# Mutating an antibody Fv against rice glutaredoxin-C15

Glutaredoxin-C15, from Oryza sativa subsp. japonica, belongs to a family of small redox proteins. The site addressed here was an arginine-rich surface made of helices, loops and a stretch of beta strand.

Target sequence: MERVAKLSTEKAVVIFTASNCPMCHTVVSLFSDLGVGAAVHELDRDPLHGRDMERDLARRLGRSPPVPAVFIAGKLVGSTDRVMSLHLAGKLVPMLKAAGAIWL

Starting antibody Fv: VH: EVQLVQSGAEVKKPGASVKVSCKASGYTLTRYFIHWVRQAPGQGLEWIGYINPYDGSTTYRRKFQGRVTMTADTSTSTVYMELSSLRSEDTAVYYCARDLDQQPSLAYWGQGTLVTVSS VL: DVQVTQSPSSLSASVGDRVTITCRSSQSSSKGYRYDTLSWYLHKPGKAPQLLIYEASNRASGVPDRFSGSGSGTDFTLTISSLQPEDFATYYCQQDDSGRVTFGQGTKVEIK

The predicted pose of the binder on its target:
């Protein structure tokens, strides 16, 4: 399955979500508040590819549901808890700067 | 506390099947994959496959495809691994294991189930 | 499938020695991830394997600081800075590739 791999490199930050996902809104809002123009892909809005992408993401994370799934510079960071942990540790903003998603 | 508790030791004859259980507690079974790993005497750790209890989907190492079946019963928080057409080479300790939270590293292990295949 | 090779297959050491075990993967462990999906385990007969190191260099909870992991990409090292009596065991590296797990063949650390 290569669709996740292609879409995950679309922008500096790419977030896979679902419509019935409160944590997805929280994570998308975090990146928006940091000034990041993320690409957001809502899996349940893609009847042709959404289910296969969900399974691919679940395999990468080892859990279900796999959303939100956050990619920075084409590489998987993790889901809600990982992203929030990085942010609280002061590591998320430097990672975004290194990826060109934000600047000083 | 996350715990994985496995069923007891089994003695089987060649050609039979064995079904090992792994009861999960301390978390919601459907949130994480359960992997199965075995170790035959004098051998290293060998990955068998995993089940995603959320939707029942499985992935098996090619060597075991066609002989292994993993299932989940969410009502009892239990996963099962059934290995069929048993051979003496299948004698091993079988472990279930779960990933660390958001890490693809096997942090939580069952105590192991010895399966002995002999005539 | 990803192939993972450990070196050495076994070693003899004394309490207090510095021990180094290497692991090489046929595929980068950070392919697709913002971290290396390389782990180290300790395994003693009669006990379940114990996670020592995750993401190449992070110690798991409760693991003594004499254990350290290093390396990136395809080449990794587990170091035990001062071997203790309880450290005589077999050690495994493990790589994850989208849920598919590959273990190295193991390194048995024996008392000299």
């Amino acid at each position: 399955m290569e669709r996740v791999a292609k879409l995950s490199t679309e922008k500096a930050v790419v977030i896979f979500t679902a419509s019935n996902c409160p944590m997805c809104h929280t994570v998308v809002s975090l990146f928006s508040d940091l000034g990041v123009g993320a690409a957001v892909h809502e899996l349940d809005r893609d009847p042709l590819h959404g289910r296969d992408m969900e399974r691919d993401l679940a395999r990468r994370l080892g859990r279900s549901p796999p959303v939100p799934a956050v990619f920075i510079a084409g590489k998987l960071v993790g889901s809600t808890d990982r992203v929030m942990s990085l942010h609280l540790a002061g590591k998320l903003v430097p990672m975004l700067k290194a990826a060109g998603a934000i600047w000083l | 506390e996350v715990q994985l508790v496995q069923s007891g030791a089994e003695v089987k004859k060649p050609g039979a099947s064995v079904k090992v259980s792994c009861k999960a507690s301390g978390y919601t079974l459907t949130r994480y994959f359960i992997h199965w790993v075995r170790q035959a005497p004098g051998q290293g750790l060998e990955w068998i496959g995993y089940i995603n209890p959320y939707d029942g989907s499985t992935t098996y190492r090619r060597k075991f495809q066609g002989r292994v079946t993993m299932t989940a019963d969410t009502s009892t928080s239990t996963v099962y691994m059934e290995l069929s057409s048993l051979r003496s080479e299948d004698t091993a300790v079988y472990y279930c294991a779960r990933d660390l939270d958001q890490q693809p590293s096997l942090a939580y292990w069952g105590q192991g189930t010895l399966v002995t295949v002999s005539s | 499938d990803v192939q993972v090779t450990q070196s050495p297959s076994s070693l003899s050491a004394s309490v207090g020695d510095r021990v180094t075990i290497t692991c090489r993967s046929s595929q980068s462990s950070s392919k697709g991830y913002r971290y290396d999906t390389l782990s180290w385990y300790l395994h003693k007969p009669g006990k379940a394997p114990q996670l020592l190191i995750y993401e190449a260099s992070n110690r798991a909870s409760g693991v003594p600081d004499r254990f350290s992991g290093s390396g990136s990409g395809t080449d990794f090292t587990l170091t035990i800075s001062s071997l203790q009596p309880e450290d005589f065991a077999t050690y495994y590296c493990q790589q994850d590739d989208s849920g598919r797990v590959t273990f190295g063949q193991g390194t048995k650390v024996e008392i000299k």

All structures and binding outcomes here were predictions, with no measurements behind them. HC and LC mark the binder's heavy and light chains, and residues without a prefix belong to the target. Numbering runs sequentially along each chain.

In the starting model, the heavy chain gathered around target residues R55 to S64 and reached toward S79 and R82. The first light-chain loop lay against the strand containing L76.

## HC Y32F and HC Q102E

The variant combining HC Y32F and HC Q102E was examined for binding, and the result was a predicted gain over the start. HC F32 rested against R63, as the tyrosine had. HC Q102 had hydrogen-bonded to the backbone of S79, while the glutamate also reached those of D81 and R82. Backbone amides can suit a carboxylate, perhaps offsetting the nearby negative charge of D81, but the paired change left the credit uncertain. Both mutations were carried forward.

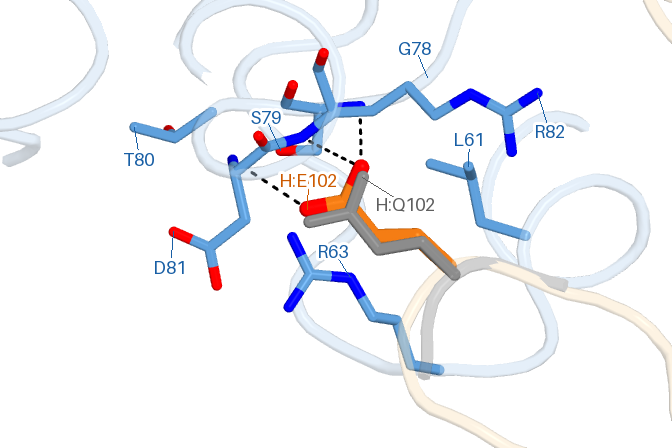
HC Q102E, with the old side chain in gray, the new one in orange, and target residues including S79, D81 and R82 in blue. Here and below, any dashes link polar atoms that lie close in one sampled model; some don't hold up in repeat predictions, and the text doesn't count them.

## HC E102D and LC R34P

Here's the takeaway for HC E102D with LC R34P: predicted binding deteriorated sharply. The shorter acid formed a salt bridge with R63 but kept only the R82 backbone bond. Proline, which has no amide hydrogen, lost the backbone hydrogen bond that LC R34 had made with L76. Two heavy-chain salt bridges elsewhere also disappeared.

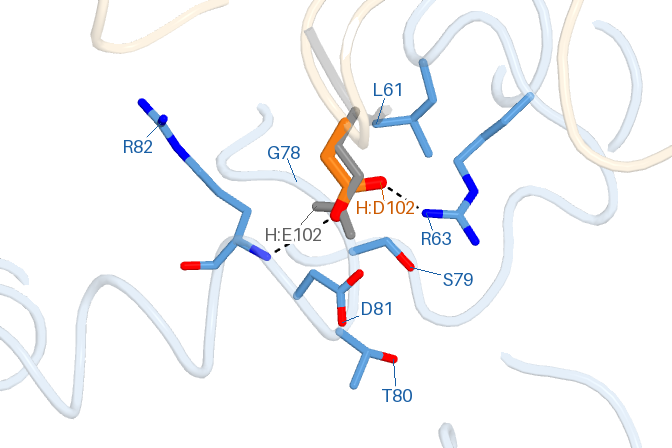
HC E102D near target R63, S79, D81 and R82.

## LC G99W

The LC G99W variant seemed, in the model, to bind far less strongly than the best design so far. The glycine's backbone had bonded to that of R59. Tryptophan bonded to R60's backbone instead and pressed against R60 through G62, while HC F33 lost its G62 bond and its contacts with A58 and R63. The large ring probably crowded the heavy chain's foothold.

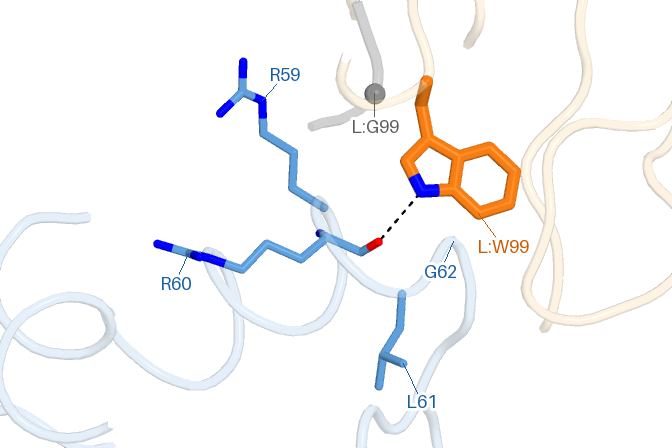
LC G99W beside target residues R59 through G62.

## HC E102Q and LC R34L

Predicted affinity for the variant with HC E102Q and LC R34L went down. Glutamine traded three backbone partners for a hydrogen bond to D81. Leucine preserved the L76 backbone bond but no longer lay against K75 and L76 as the longer arginine had. Either loss could have mattered.

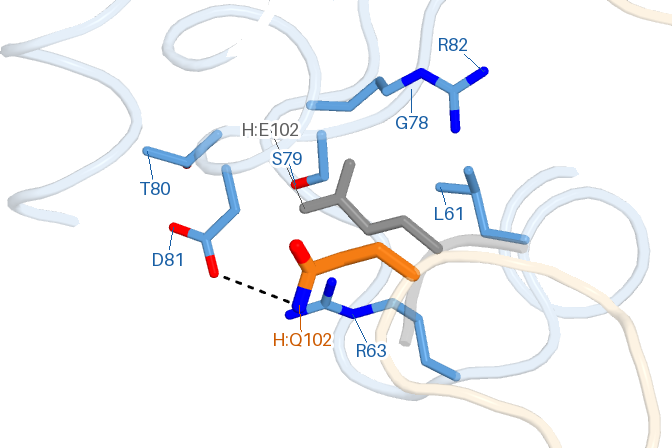
HC E102Q with target S79, D81 and R82.

## LC Y35R

For LC Y35R, the binding prediction was a large loss relative to the best design so far. Tyrosine had leaned on R82, whereas arginine bonded to the backbones of R60 and L76. Meanwhile, LC Y33 and LC G32 lost their own bonds to those residues. Repulsion from R82 may have redirected the new side chain and unsettled the loop.

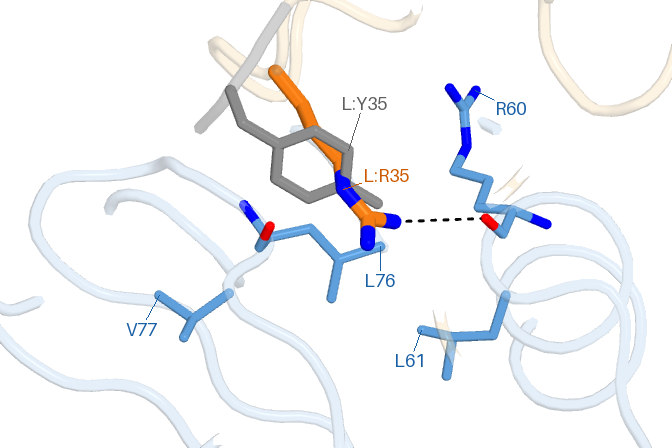
LC Y35R near target R60, L76 and V77, with the old binder laid onto the new pose.

## HC R31H and LC G32K

The takeaway for HC R31H with LC G32K was that modelled binding deteriorated. Both positions kept their backbone bonds, to S64 and L76 respectively, so the local contacts offered no explanation. HC F33 did lose its G62 bond and R63 contact, suggesting an indirect effect.

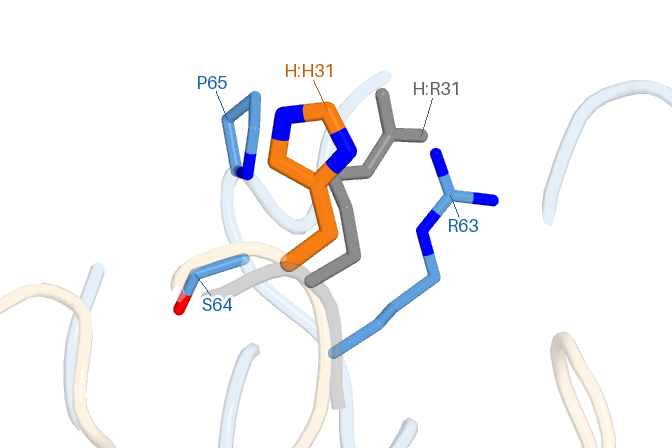
HC R31H alongside target R63, S64 and P65.

## LC Y35W

The LC Y35W variant appeared, by prediction, to bind about as strongly as the best design so far. Tryptophan preserved the R82 contact, reached L86 and M95, and bonded to the backbone of V77. Either aromatic ring seemed to suit R82, but the extra contacts brought no clear benefit, and tyrosine stayed.

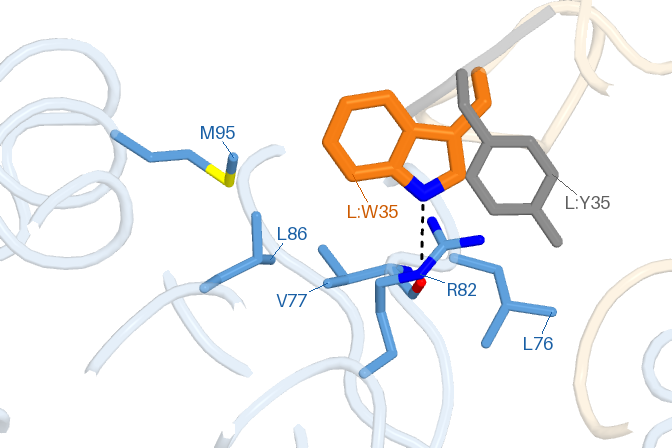
LC Y35W among target V77, R82, L86 and M95.

## HC F32Y and HC E102T

Predicted affinity with HC F32Y and HC E102T stayed about the same, and neither was kept. The restored tyrosine still met R63, while threonine gave up the glutamate's backbone bonds and only grazed D81 and R82. Those bonds were apparently dispensable, or new ones from HC D101 and HC Q103 compensated.

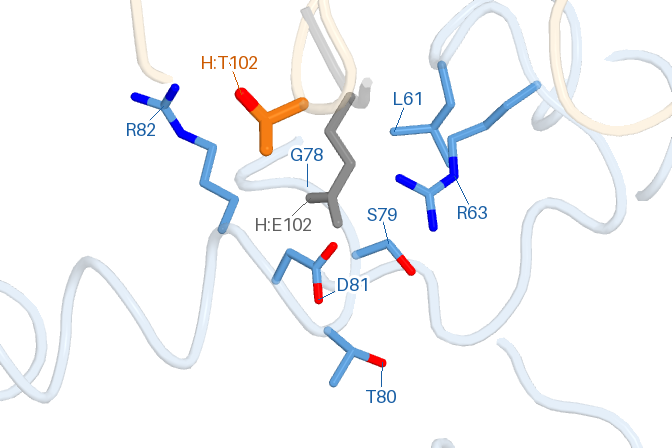
HC E102T near target S79, D81 and R82.

## HC F33H and LC G32W

Binding was assessed for HC F33H with LC G32W, and the computed result was a loss. Phenylalanine had covered A58, R59, G62 and R63, but the smaller, more polar histidine held only G62. Tryptophan kept the L76 backbone bond and added contact with R60. The shrunken heavy-chain footprint was a plausible cause, though it was not isolated.

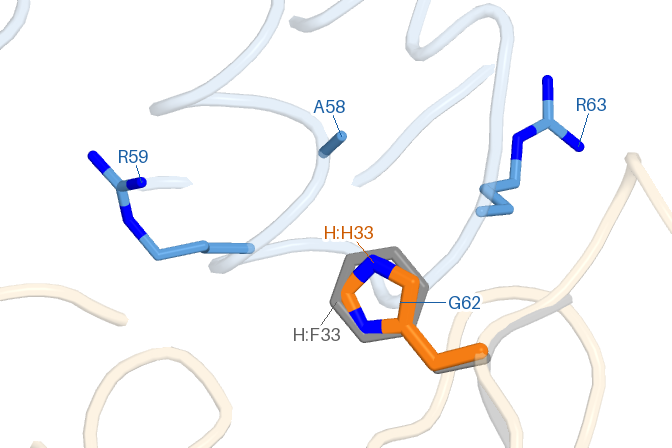
HC F33H facing target A58, R59, G62 and R63.

## HC F33L and HC N52S

For HC F33L with HC N52S, the upshot was a steep fall in predicted binding. Leucine, like histidine, retained only G62, and the short serine lost the asparagine's hydrogen bond to S64. The bond between LC G99 and R59 also vanished. Loosening two holds on the same target loop probably contributed.

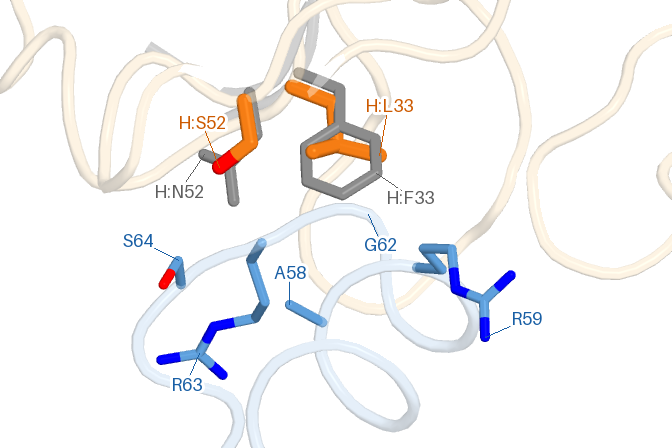
HC F33L and HC N52S with target A58, R59, G62, R63 and S64.

## HC F32H and HC Y54T

It seemed from the model that the variant with HC F32H and HC Y54T bound less strongly than the best design so far. Histidine only brushed R63, where phenylalanine had sat firmly, while threonine maintained the tyrosine's contact with S64. Reduced packing against R63 might explain the drop, although links to R55 and R59 were also lost elsewhere.

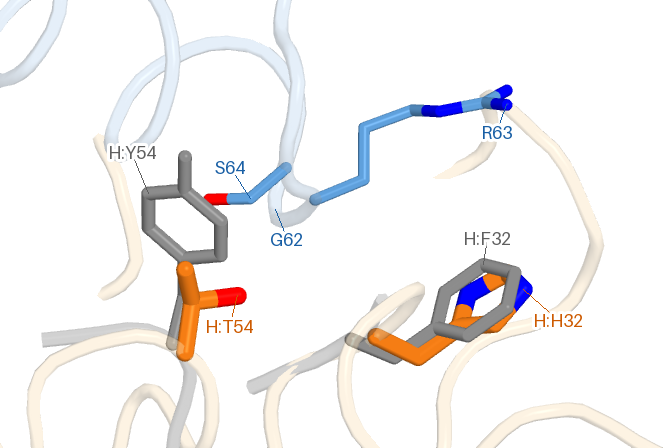
HC F32H and HC Y54T around target G62, R63 and S64.

## LC G32S and LC S98N

Predicted affinity for LC G32S with LC S98N was essentially unchanged, and the pair was left behind. LC S32 made the same backbone bond to L76 as glycine, and LC N98 remained at the fringe of R59 and R60. Small polar side chains appeared to be tolerated at both positions.

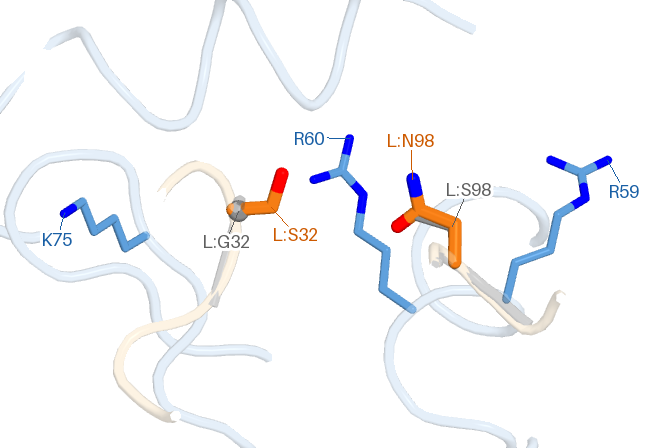
LC G32S and LC S98N with target R59, R60 and K75.

## HC D99I

When HC D99I was examined, the result was a predicted gain in binding over the best design so far. Aspartate had scarcely reached G62, whereas isoleucine settled against it. Glycine offers no charge for an acid to pair with, so a nonpolar side chain plausibly fitted better. The gain came despite HC D101 losing its salt bridge to R63, and the mutation was carried forward.

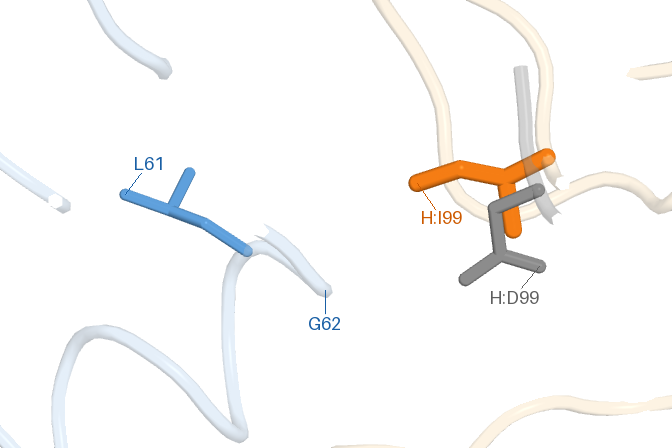
HC D99I next to target L61 and G62.

## LC R34P

The takeaway for LC R34P on its own: expected binding deteriorated. Proline still touched K75, V77 and M95 but lost the arginine's packing and hydrogen bonds with I72 and L76. This suggested that the strand needed both a long side chain and a backbone free to bond.

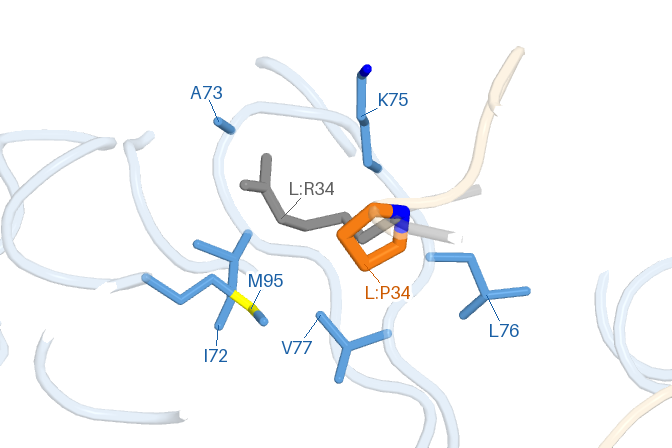
LC R34P against target I72, K75, L76, V77 and M95.

## HC T30N

The HC T30N variant looked about equal to the best design so far in modelled binding. Both residues merely skimmed S64. The salt bridge from HC D101 to R63 returned without evident benefit, and threonine was retained.

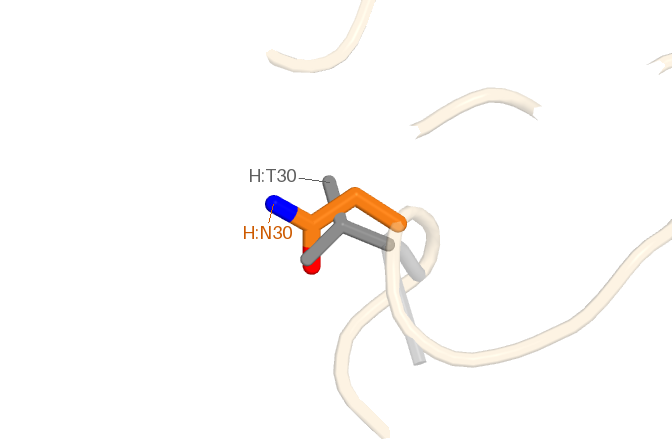
HC T30N, with no target residue close enough to be drawn.

## HC S57D and HC Q103V

Predicted affinity for HC S57D with HC Q103V went up slightly. Serine had hardly met R55, but aspartate formed salt bridges with both R55 and R59, and HC Y50 gained a hydrogen bond to R59. Valine, like glutamine, had little contact with R82. Charge pairing was the likelier explanation, though neither mutation was tested alone. Both were carried forward.

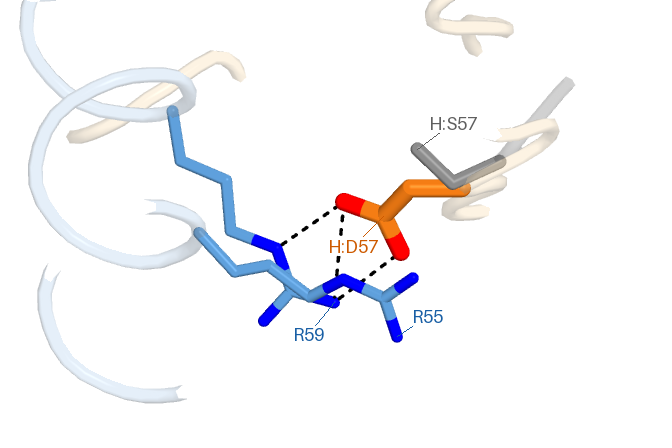
HC S57D with target R55 and R59.

## HC Y54R and HC D57E

The binding calculation for HC Y54R with HC D57E returned parity with the best design so far. Arginine kept the S64 contact and added a salt bridge to E54, while glutamate paired with R59 but let go of R55. The changes may have cancelled out, and neither was adopted.

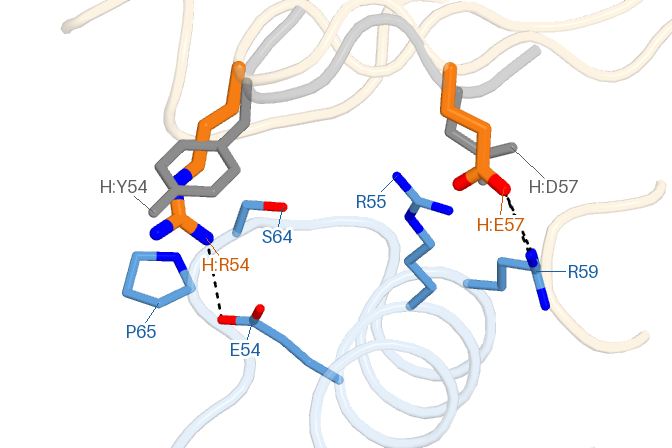
HC Y54R and HC D57E near target E54, R55, R59 and S64.

## HC F32Y

Here's the takeaway for HC F32Y alone: predicted binding held steady. Both rings lay against R63, so the hydroxyl seemed unimportant, and phenylalanine stayed. This hinted that the first variant owed more to replacing HC Q102, although the surrounding design had since changed.

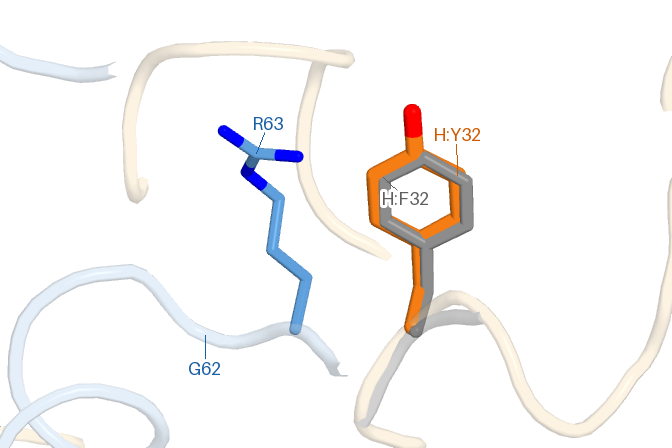
HC F32Y beside target G62 and R63.

## HC E102D

The HC E102D variant seemed, computationally, to bind about as strongly as the best design so far and was not kept. Aspartate lost the glutamate's packing against D81 while remaining near its negative charge. This tolerance suggested that the earlier loss with LC R34P owed more to the proline, or to the combination.

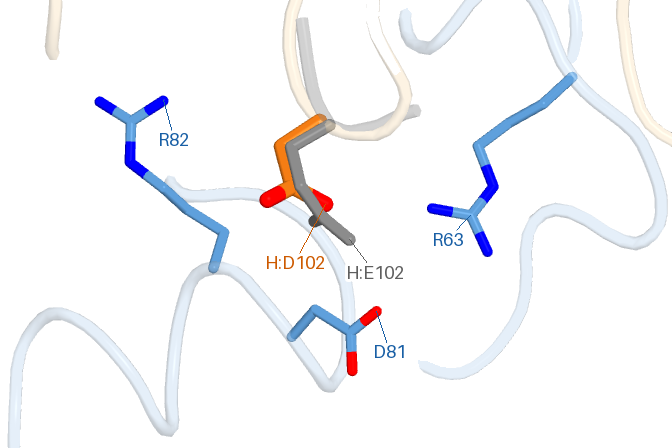
HC E102D with target R63, D81 and R82.

## The final design

The best design overall carried HC Y32F, HC S57D, HC D99I, HC Q102E and HC Q103V, with the light chain unchanged. Its predicted binding was far better than the start's, and its interface was modelled with confidence.

Final sequence: VH: EVQLVQSGAEVKKPGASVKVSCKASGYTLTRFFIHWVRQAPGQGLEWIGYINPYDGDTTYRRKFQGRVTMTADTSTSTVYMELSSLRSEDTAVYYCARILDEVPSLAYWGQGTLVTVSS VL: DVQVTQSPSSLSASVGDRVTITCRSSQSSSKGYRYDTLSWYLHKPGKAPQLLIYEASNRASGVPDRFSGSGSGTDFTLTISSLQPEDFATYYCQQDDSGRVTFGQGTKVEIK

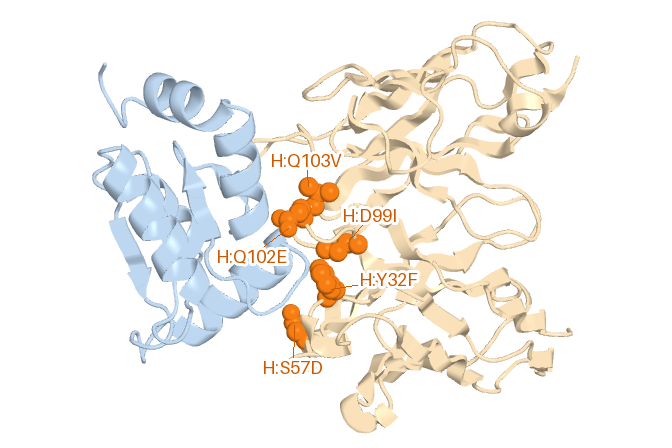
The final complex, with the target in pale blue, the binder in pale orange, and side chains that differ from the start as orange spheres.

## What this target wants from a binder

Around G62 and R63, the predictions favored close, largely nonpolar packing: phenylalanine at HC 33, phenylalanine or tyrosine at HC 32, and isoleucine rather than aspartate at HC 99. The favored designs also kept asparagine at HC 52 to bond with S64. An acid at HC 57, facing R55 and R59, accompanied a slight further gain. HC 102 was permissive, accepting glutamate, aspartate or threonine, though designs with glutamine fared worse.

On the light chain, the predictions favored arginine at LC 34 along the L76 strand, an aromatic ring at LC 35 against R82, and glycine at LC 99 beside R59. They argued against proline at LC 34, arginine at LC 35 and tryptophan at LC 99. Large residues at LC 32 and smaller replacements for the rings at HC 32 and HC 33 also looked unfavorable, though only in paired mutations. Across the site, new contacts seemed a poor trade when they displaced the backbone hydrogen bonds to G62 and L76.